Changes to a Minibinder for a Mut7-C RNAse Domain Protein, Trial by Trial

The target is a Mut7-C RNAse domain-containing protein from Nitrososphaerota, and the binder is a 70-residue minibinder.

Target sequence: MLGSVARKLRIFGFDTLYIAHAHDDEILKTGIEQGRVILTADKELFKRVVKAGARGVLVSGSGELEDLVHILSKNGISSVDLDGIGSRCSICNGLLEEKRPDQVKNGVPRKVAELHREFYQCTTCHKVYWEGGHLTRIKALVRSVDTCLAGPSPLRPSKG

Starting binder sequence: SEVEEFIRRVRERVERMLREGRTAFQIQDEVVRLMRRGRERFPEHRRELRRAKREFIQMAAEAMRILVVD

Predicted starting complex, target first:
């Protein structure tokens, strides 16, 4: 449900942990101790987050785009940019390090190594990323998010 | 060099925004804007500027961490 949201937040550069199933007390402890905003579609958990004084965002869980727009807008974001590959691994949340084609050629298809010049590799799980390929779909999502963040009132420039 | 001085000034701005309590999202948005200007001004230093941008985005992300619960 929210796994794709977590992966996209990592691509946007945010340190994002993902927990599929855990007791509410453990979730609250982790969020408070690590200073994390707790993002959930569970209304009862969200009530507990608020009651405990922790930071939280309640999402509908009905769609990735709507959830991302909601999270970003609640946090004051006006635009999203993937100039270059994001700073974090979408799979494991690890940091990405720039690599040359010759440093990653054994970890990517031969044609990819021949056609692309900018590579990044996760320092933790060693997954390799490059511009093009799968990023086309993600860039389309980013443009959609940016459109929604600009708001429905481009026709009415704010008077104030 | 001029590009190194530009990068240093952006780093100082990020550090100042962190001290002022600006949100990670606000800082990341500002970094993206400033580094785009840097790429226009120093086109031959694109790789160095991109590396700096990634560093600054990581610095900003320390201001906000997320826990997604499914």
């Amino acid at each position: 449900m929210l796994g794709s949201v977590a992966r996209k937040l990592r691509i946007f550069g945010f340190d994002t942990l993902y927990i599929a199933h855990a007791h509410d007390d453990e979730i609250l402890k982790t969020g408070i101790e690590q200073g994390r905003v707790i993002l959930t579609a569970d209304k009862e958990l969200f009530k507990r987050v608020v009651k405990a004084g922790a930071r939280g965002v309640l999402v509908s869980g009905s769609g990735e785009l709507e959830d991302l727009v909601h999270i970003l807008s609640k946090n004051g974001i006006s635009s999203v940019d993937l100039d270059g590959i994001g700073s974090r691994c979408s799979i494991c949340n690890g940091l990405l390090e720039e690599k040359r084609p010759d440093q990653v050629k054994n970890g990517v298809p031969r044609k990819v190594a021949e056609l692309h010049r900018e590579f990044y590799q996760c320092t933790t799980c060693h997954k390799v990323y490059w511009e093009g390929g799968h990023l086309t779909r993600i860039k389309a999502l980013v443009r959609s998010v940016d459109t929604c963040l600009a708001g429905p009132s481009p026709l009415r420039p704010s008077k104030g | 060099s001029e590009v190194e001085e530009f990068i240093r000034r952006v780093r100082e701005r990020v550090e100042r925004m962190l001290r002022e309590g600006r949100t990670a999202f606000q800082i990341q948005d500002e970094v993206v804007r400033l580094m785009r200007r840097g790429r226009e001004r120093f086109p031959e230093h694109r790789r160095e500027l991109r590396r700096a941008k990634r560093e600054f985005i990581q610095m900003a992300a320390e201001a906000m961490r997320i826990l997604v619960v499914d």

The complexes described here are computed models, and each effect on binding is inferred from those models and how well their interfaces score, so nothing below has been measured.

The first trial makes two changes to the starting design, A24W + R39N, both in the binder's second helix. It is through this pair that the binder is modified, and its predicted affinity for the target holds steady, so neither change is kept. Ala24 has no steady contact with the target, while Trp24 lies against the target's Phe14 and Ile77. Arg39 forms a salt bridge with the target's Asp83, and Asn39, which carries no charge, loses it. The new hydrophobic contact may offset the lost charge pairing, but the trial cannot separate the two.

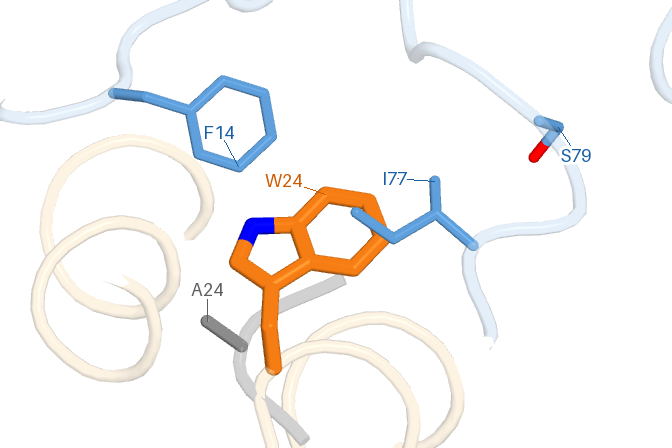
A24W in close-up, with the old side chain in gray, the new one in orange and the target's Phe14, Ile77 and Ser79 in blue. In every panel, a dashed line is a polar contact in that particular model; the description keeps to bonds found in a majority of the models.

The second trial changes one residue, M64N, in the loop between the binder's third helix and its strand. Against the target, the M64N variant is predicted to perform far better than the best design so far, and Asn64 is carried forward. Met64 rests on the target's Val37 and Asn75. Asn64 gives up both and only grazes the target's Gly35 and Arg55. Elsewhere, the binder's Gln28 gains a hydrogen bond to the backbone of the target's Phe12, and Val32 moves from the target's Asp81 to its Ser79 and Val80. A polar side chain may suit this spot near a charged arginine better than an oily one, though the contacts at position 64 do not by themselves explain so large a gain.

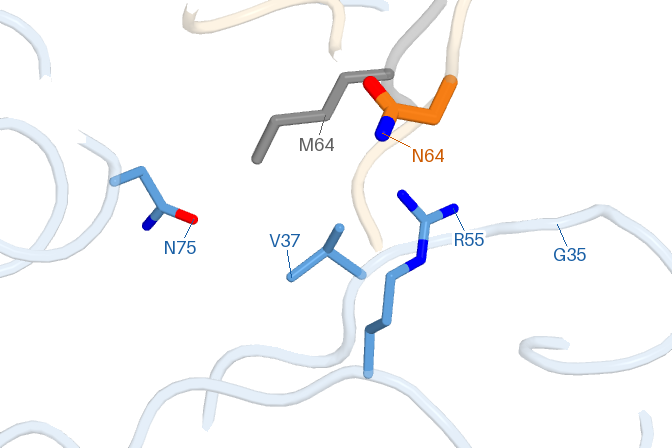
M64N in close-up, with the target's Gly35, Val37, Arg55 and Asn75.

The third trial is R54L, in the binder's third helix. Upon R54L, the complex with the target is predicted to form far less readily, and Arg54 stays. In the best design so far, Arg54 hydrogen-bonds to the backbone of the target's Ile85, Gly86 and Leu96 and lies against its Tyr120. Leu54 still touches Tyr120 and adds contact with the target's Ser87, but every one of those hydrogen bonds is gone. The likely reason is that leucine's side chain cannot form hydrogen bonds, so these backbone groups lose their partner.

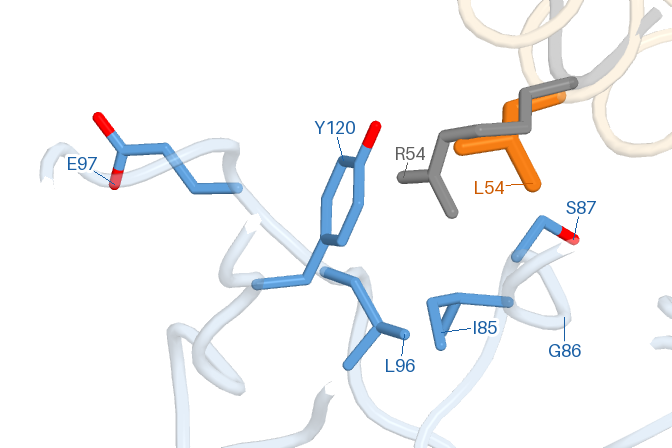
R54L in close-up, with the target's Ile85, Gly86, Ser87, Leu96, Glu97 and Tyr120.

The fourth trial is V68A, in the binder's only strand, which pairs with strands of the target. Introduced into the best design so far, V68A produces a large predicted loss in binding to the target, and Val68 stays. Val68 fits against the target's Leu2, Ala6, Tyr18 and Leu39, while its backbone pairs with the target's Leu17 and Ile19. Ala68 keeps the backbone pairing but touches only Leu39 with its side chain. The smaller side chain probably leaves this hydrophobic pocket underfilled.

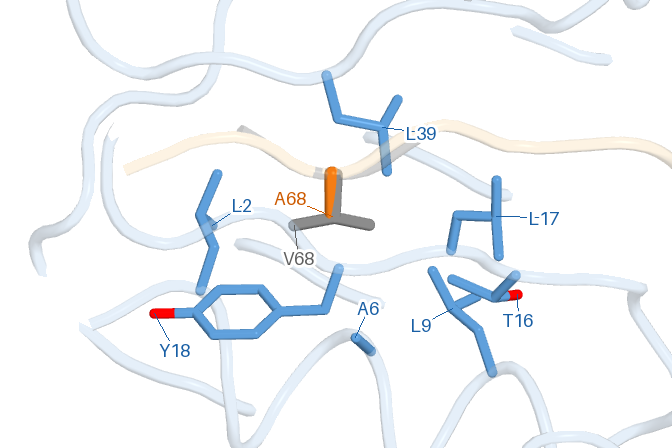
V68A in close-up, with the target's Leu2, Ala6, Leu9, Thr16, Leu17, Tyr18 and Leu39.

The fifth trial combines Q28H, in the second helix, with A61N, in the third. For Q28H + A61N, the model expects binding to rise by a large margin, and both changes are carried forward. His28 has the same contacts Gln28 had: a hydrogen bond to the backbone of the target's Phe12 and packing against its Phe14. Position 61 changes more. Ala61 lies just within reach of the target's Gly13 and Asp15, whereas Asn61 hydrogen-bonds to the backbone of both and also contacts Phe14 and Asp15. The new hydrogen bonds are a plausible source of the gain, but this trial alone does not divide the credit.

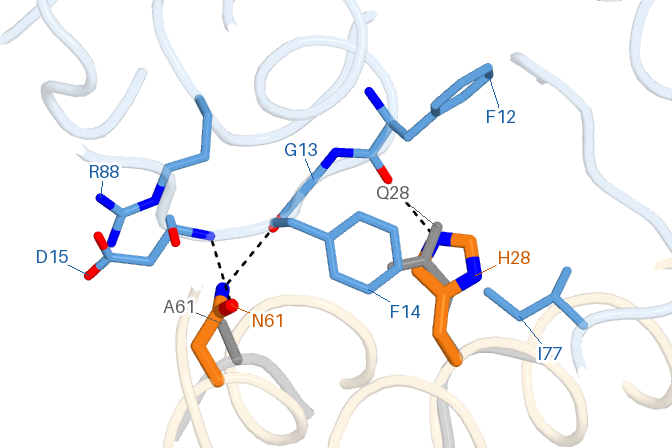
A61N and Q28H in close-up, with the target's Phe12, Gly13, Phe14, Asp15, Ile77 and Arg88.

The sixth trial is Q58I, in the third helix. It is through Q58I that the binder is modified, and its predicted affinity for the target holds steady, so Gln58 stays. Gln58 makes only light contact with the target's Ser87 and Leu95, and Ile58 sits more firmly against both. Meanwhile, the binder's Arg65 loses its contacts with the target's Gln34. The added hydrophobic contact may be too small, or too near the edge, to matter much.

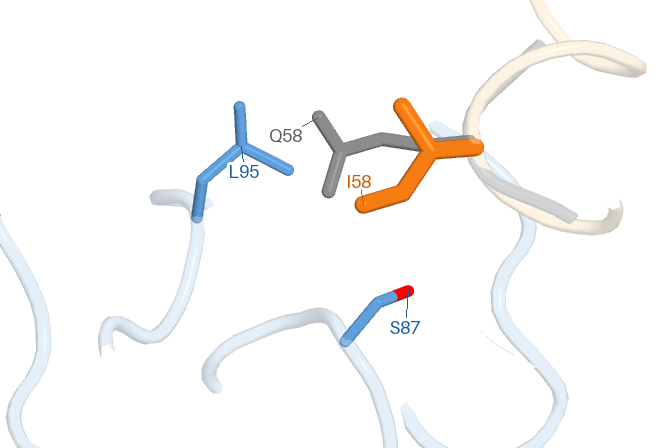
Q58I in close-up, with the target's Ser87 and Leu95.

The seventh trial is R65G, at the start of the binder's strand. Against the target, the R65G variant is predicted to perform better than the best design so far, and Gly65 is carried forward. Arg65 forms a salt bridge with the target's Asp15 and a hydrogen bond to the backbone of its Gln34, yet it also sits close to the target's Arg36, which has the same charge. Its backbone pairs with the target's Gly35 and Val37. Gly65 has no side chain to make any of these contacts and keeps only the backbone pairing with Val37. Relief from the like charge of Arg36 may outweigh the lost contacts, but the contact list alone would not have predicted a gain.

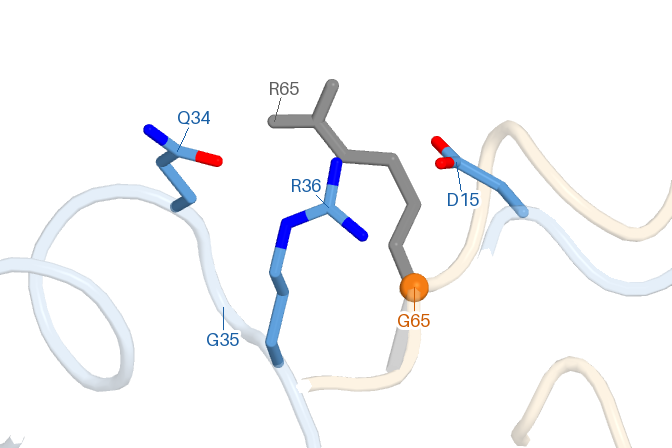
R65G in close-up, with the target's Asp15, Gln34, Gly35 and Arg36.

The eighth trial is H28Q, which returns position 28 to its starting residue while leaving the other carried changes in place. Upon H28Q, the complex with the target is predicted to form about as readily, and His28 stays. Gln28 and His28 both hydrogen-bond to the backbone of the target's Phe12 and pack against its Phe14. Since either residue serves here, the large gain of the fifth trial probably owes more to Asn61 than to His28, although the binder has also acquired Gly65 since then.

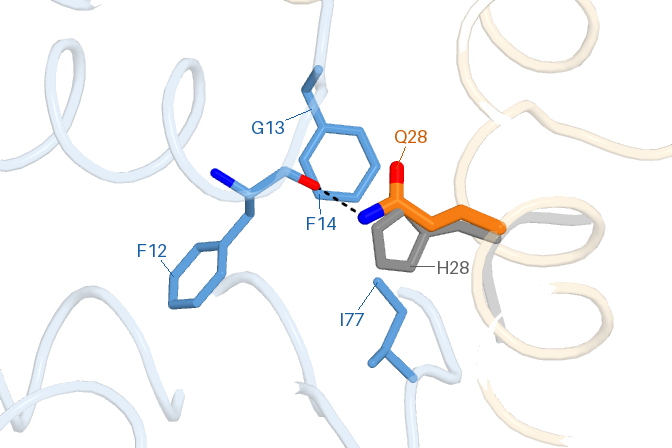
H28Q in close-up, with the target's Phe12, Gly13, Phe14 and Ile77.

The ninth trial is V69I, in the binder's strand. Introduced into the best design so far, V69I produces no net change in predicted binding to the target, and Val69 stays. Val69 packs against the target's Ile27 and Leu45, and its backbone pairs with Leu39. The longer Ile69 reaches the target's Ala22, Leu28, Ile38 and Leu45, but it no longer touches Ile27, and the neighboring Leu67 of the binder loses contact with the target's Ile19 and Thr30. The pocket seems to accept either hydrophobic residue, with gains and losses roughly cancelling.

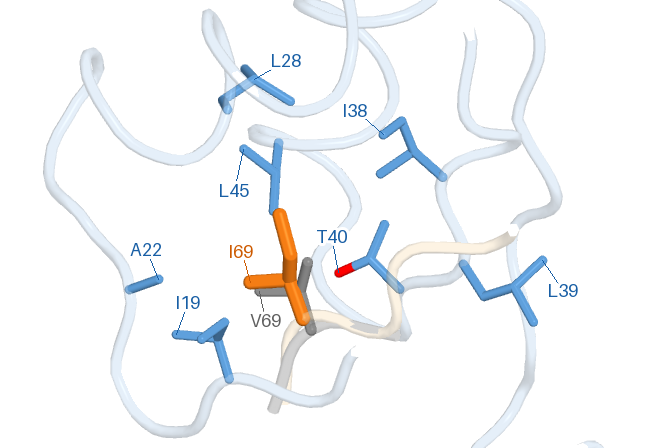
V69I in close-up, with the target's Ile19, Ala22, Leu28, Ile38, Leu39, Thr40 and Leu45.

The tenth trial joins V32E, in the second helix, to I66F, in the strand. For V32E + I66F, the model expects binding to fall sharply, and neither change is kept. Val32 rests on the target's Ser79 and Val80, while Glu32 has only a marginal contact with the target's Asp81. Ile66 packs against the target's Leu9, Phe14, Thr16 and Leu39. Phe66 loses Leu9 and gains Val37, with its backbone hydrogen bonds intact. Placing a negative charge near Asp81 is a likely part of the problem, but the larger ring at position 66 could contribute too.

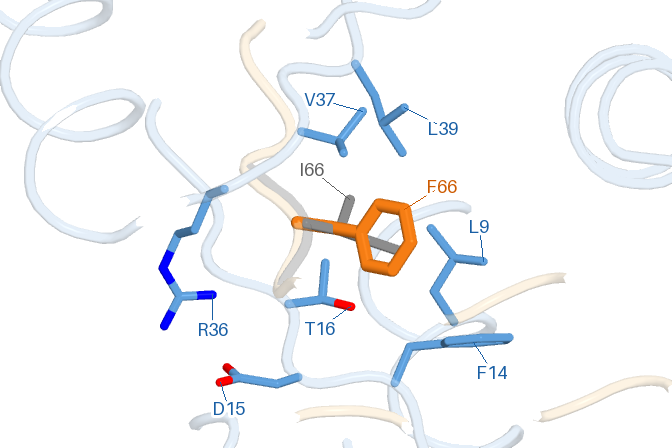
I66F in close-up, with the target's Leu9, Phe14, Asp15, Thr16, Arg36, Val37 and Leu39.

The eleventh trial pairs A24I, in the second helix, with N61S, in the third. It is through A24I + N61S that the binder is modified, and its predicted affinity for the target falls, so both original residues stay. Ile24 makes fuller contact with the target's Phe14 than Ala24 does. Ser61 loses the hydrogen bonds that Asn61 makes to the backbone of the target's Gly13 and Asp15, and is left with slight contacts to those residues and to Arg88. Serine's shorter side chain probably costs more than isoleucine adds, though the two changes were not tested apart.

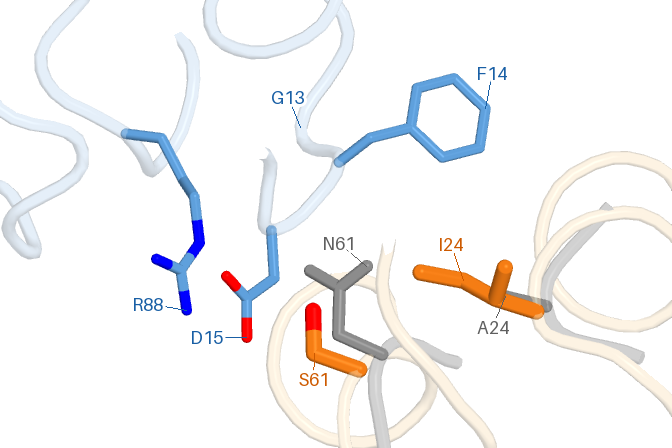
N61S and A24I in close-up, with the target's Gly13, Phe14, Asp15 and Arg88.

The twelfth trial combines V14I, in the first helix, with R39L, in the second. Against the target, the V14I + R39L variant is predicted to perform on par with the best design so far, and neither change is kept. Position 14 has no steady contact with the target either way. Arg39, which now forms a salt bridge with the target's Asp81, gives way to Leu39, which has only a faint contact with Asp83. This salt bridge may add little, perhaps because other positively charged binder residues face the same acidic patch.

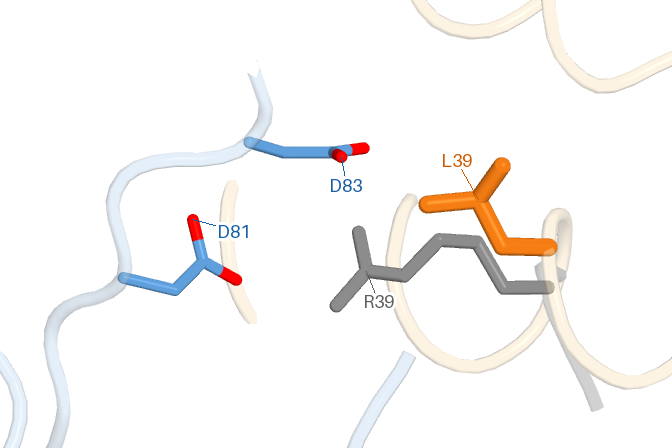
R39L in close-up, with the target's Asp81 and Asp83.

The thirteenth trial is I66D, in the middle of the strand pairing. Upon I66D, the complex with the target is predicted to form far less readily, and Ile66 stays. Ile66 packs against the target's Leu9, Phe14, Thr16 and Leu39, and its backbone hydrogen-bonds with Asp15, Leu17 and Arg36. Asp66 loses all of these, pairs through its backbone with Val37 instead, and ends up beside the target's Asp15. A charged side chain is a poor match for a hydrophobic pocket, and here it also meets a like charge.

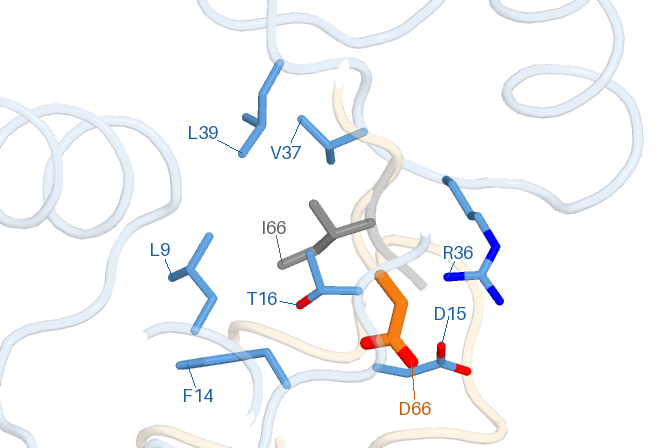
I66D in close-up, with the target's Leu9, Phe14, Asp15, Thr16, Arg36, Val37 and Leu39.

The fourteenth trial joins D29V, in the second helix, to V68S, in the strand. Introduced into the best design so far, D29V + V68S produces a predicted loss in binding to the target, and neither change is kept. Asp29 hydrogen-bonds to the target's Ser78 and to the backbone of Ser78 and Ser79. Val29 keeps only the contact with Ile77. Ser68 gains a hydrogen bond to the backbone of the target's Leu2 but gives up Val68's packing against Leu2, Ala6, Tyr18 and Leu39. Both sites lose suitable chemistry, polar at 29 and hydrophobic at 68, so the loss cannot be assigned to one of them.

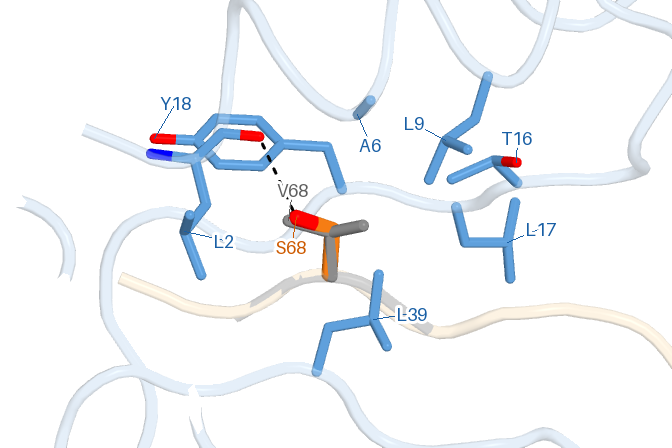
V68S in close-up, with the target's Leu2, Ala6, Leu9, Thr16, Leu17, Tyr18 and Leu39.

The fifteenth trial is R54H, in the third helix. For R54H, the model expects binding to hold, and Arg54 stays. Arg54 now hydrogen-bonds to the backbone of the target's Ile85 and packs against Ser87 and Tyr120. His54 hydrogen-bonds to the backbone of Asp83 instead and rests on Gly86 and Ser87. Histidine, unlike the leucine tried earlier, can still form a hydrogen bond, which may be why it is tolerated.

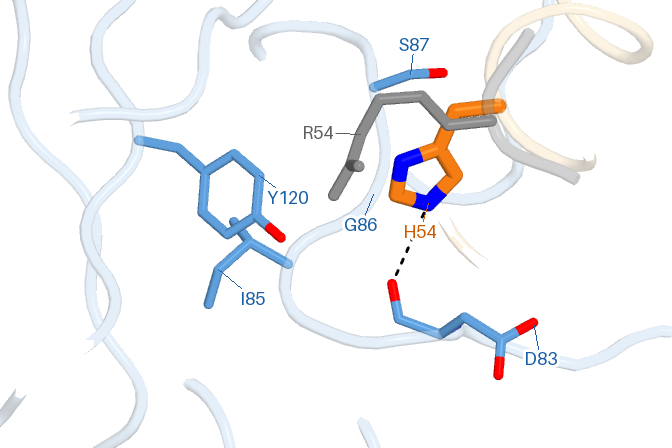
R54H in close-up, with the target's Asp83, Ile85, Gly86, Ser87 and Tyr120.

The sixteenth trial is K53Y, also in the third helix. It is through K53Y that the binder is modified, and its predicted affinity for the target holds steady, so Lys53 stays. Lys53 forms a salt bridge with the target's Asp81. Tyr53 replaces it with a hydrogen bond to the backbone of the same residue. One polar contact seems to stand in for the other.

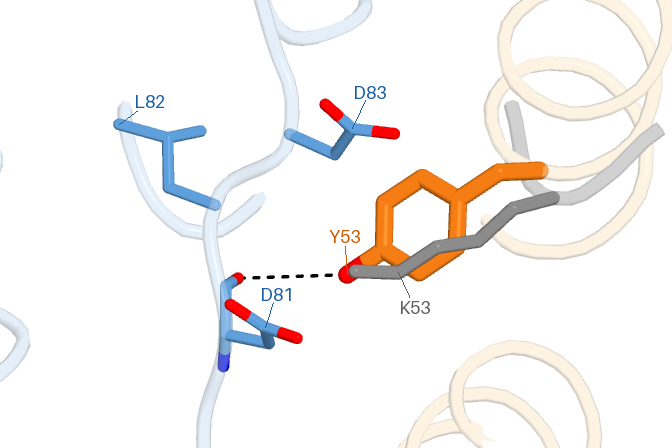
K53Y in close-up, with the target's Asp81, Leu82 and Asp83.

The seventeenth trial combines Q58E, in the third helix, with I66L, in the strand. Against the target, the Q58E + I66L variant is predicted to perform on par with the best design so far, and neither change is kept. Glu58 adds a hydrogen bond to the target's Ser87, a salt bridge with Arg88 and contact with Leu95. Leu66 keeps all of Ile66's contacts and adds Val37. Leucine is close to isoleucine in size and polarity, which fits the unchanged result, while the new contacts at 58 bring no visible benefit.

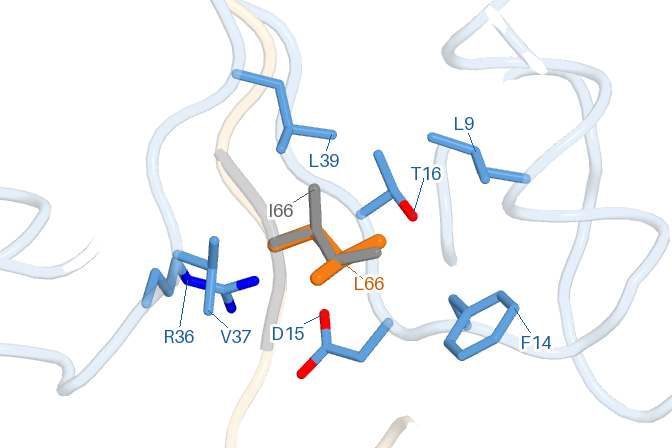
I66L in close-up, with the target's Leu9, Phe14, Asp15, Thr16, Arg36, Val37 and Leu39.

The eighteenth trial is K53F. Upon K53F, the complex with the target is predicted to form about as readily, and Lys53 stays. The salt bridge with the target's Asp81 disappears, and Phe53 lies against Asp83 and Gly84 instead. Together with the tyrosine result, this suggests that the positive charge at position 53 is not essential.

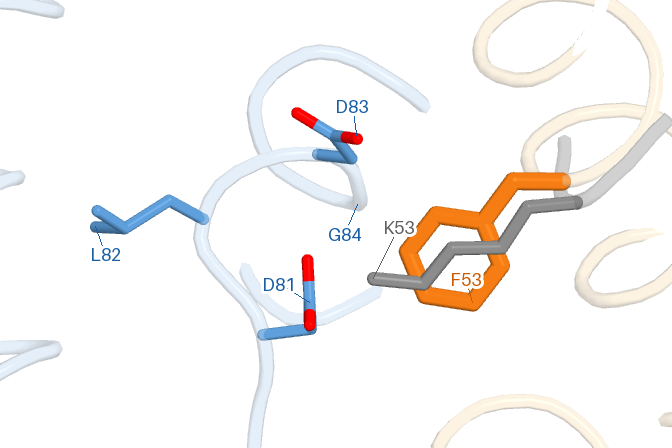
K53F in close-up, with the target's Asp81, Leu82, Asp83 and Gly84.

The nineteenth trial joins F25L and R39F, both in the second helix. Introduced into the best design so far, F25L + R39F produces a large predicted loss in binding to the target, and neither change is kept. Phe25 packs against the target's Phe14, Val37, Asn75 and Ile77, and the smaller Leu25 no longer reaches Val37. Phe39 swaps the salt bridge with Asp81 for contact with Asp83. Since two earlier pairs that removed Arg39 held steady, the loss of Phe25's aromatic ring is the likelier cause, but phenylalanine at 39 was never tried alone.

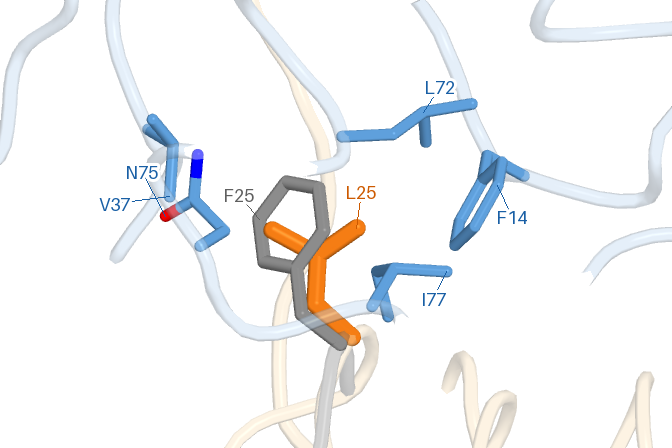
F25L in close-up, with the target's Phe14, Val37, Leu72, Asn75 and Ile77.

The best design overall is therefore the one reached in the seventh trial, which carries Q28H + A61N + M64N + R65G. It is predicted to bind far better than the starting design.

Final binder sequence: SEVEEFIRRVRERVERMLREGRTAFQIHDEVVRLMRRGRERFPEHRRELRRAKREFIQMANEANGILVVD

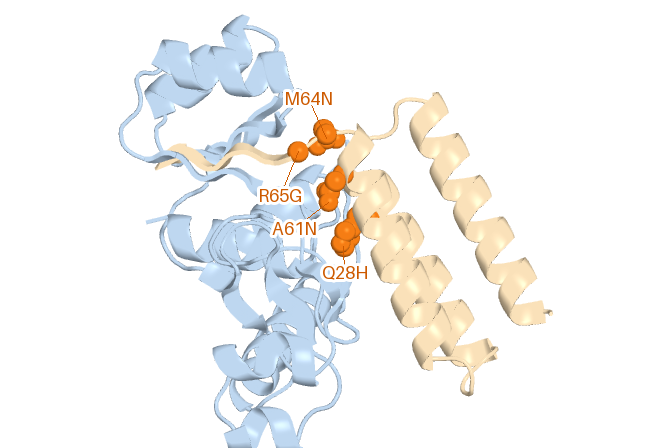
The whole final complex, with the target in pale blue, the binder in pale orange and the side chains that differ from the start shown as orange spheres.

Taken together, the predictions favor a binder whose strand, residues 65 to 70, pairs with the target's strands and fills the hydrophobic pockets beside them. Position 66 calls for isoleucine or leucine, and aspartate should be avoided there. Position 68 calls for valine, since alanine is too small; serine also looks poor, though it was tried only alongside D29V. Position 69 accepts valine or isoleucine. At the strand's edge, glycine at 65 and asparagine at 64 are favored over the original arginine and methionine.

On the helices, position 61 favors asparagine, which can reach the backbone of the target's Gly13 and Asp15. Position 54 needs a side chain that can hydrogen-bond, either arginine or histidine, and not leucine. Phenylalanine at 25, aspartate at 29 and valine at 32 are best kept, with less certainty, because each was changed only together with another residue. Position 28 accepts histidine or glutamine, and positions 53 and 58 tolerate quite different side chains. Arginine at 39 also looks replaceable, although the evidence comes only from paired changes.

The target's acidic residues, among them Asp81, Asp83, Glu98 and Glu118, face several binder arginines, at 36, 46, 47, 50 and 51. Those were never varied, so their importance is only presumed, but adding negative charge near that patch is a sensible thing to avoid. The broader lesson is that a longer list of contacts does not guarantee a better prediction: what matters more is whether each side chain suits its surroundings.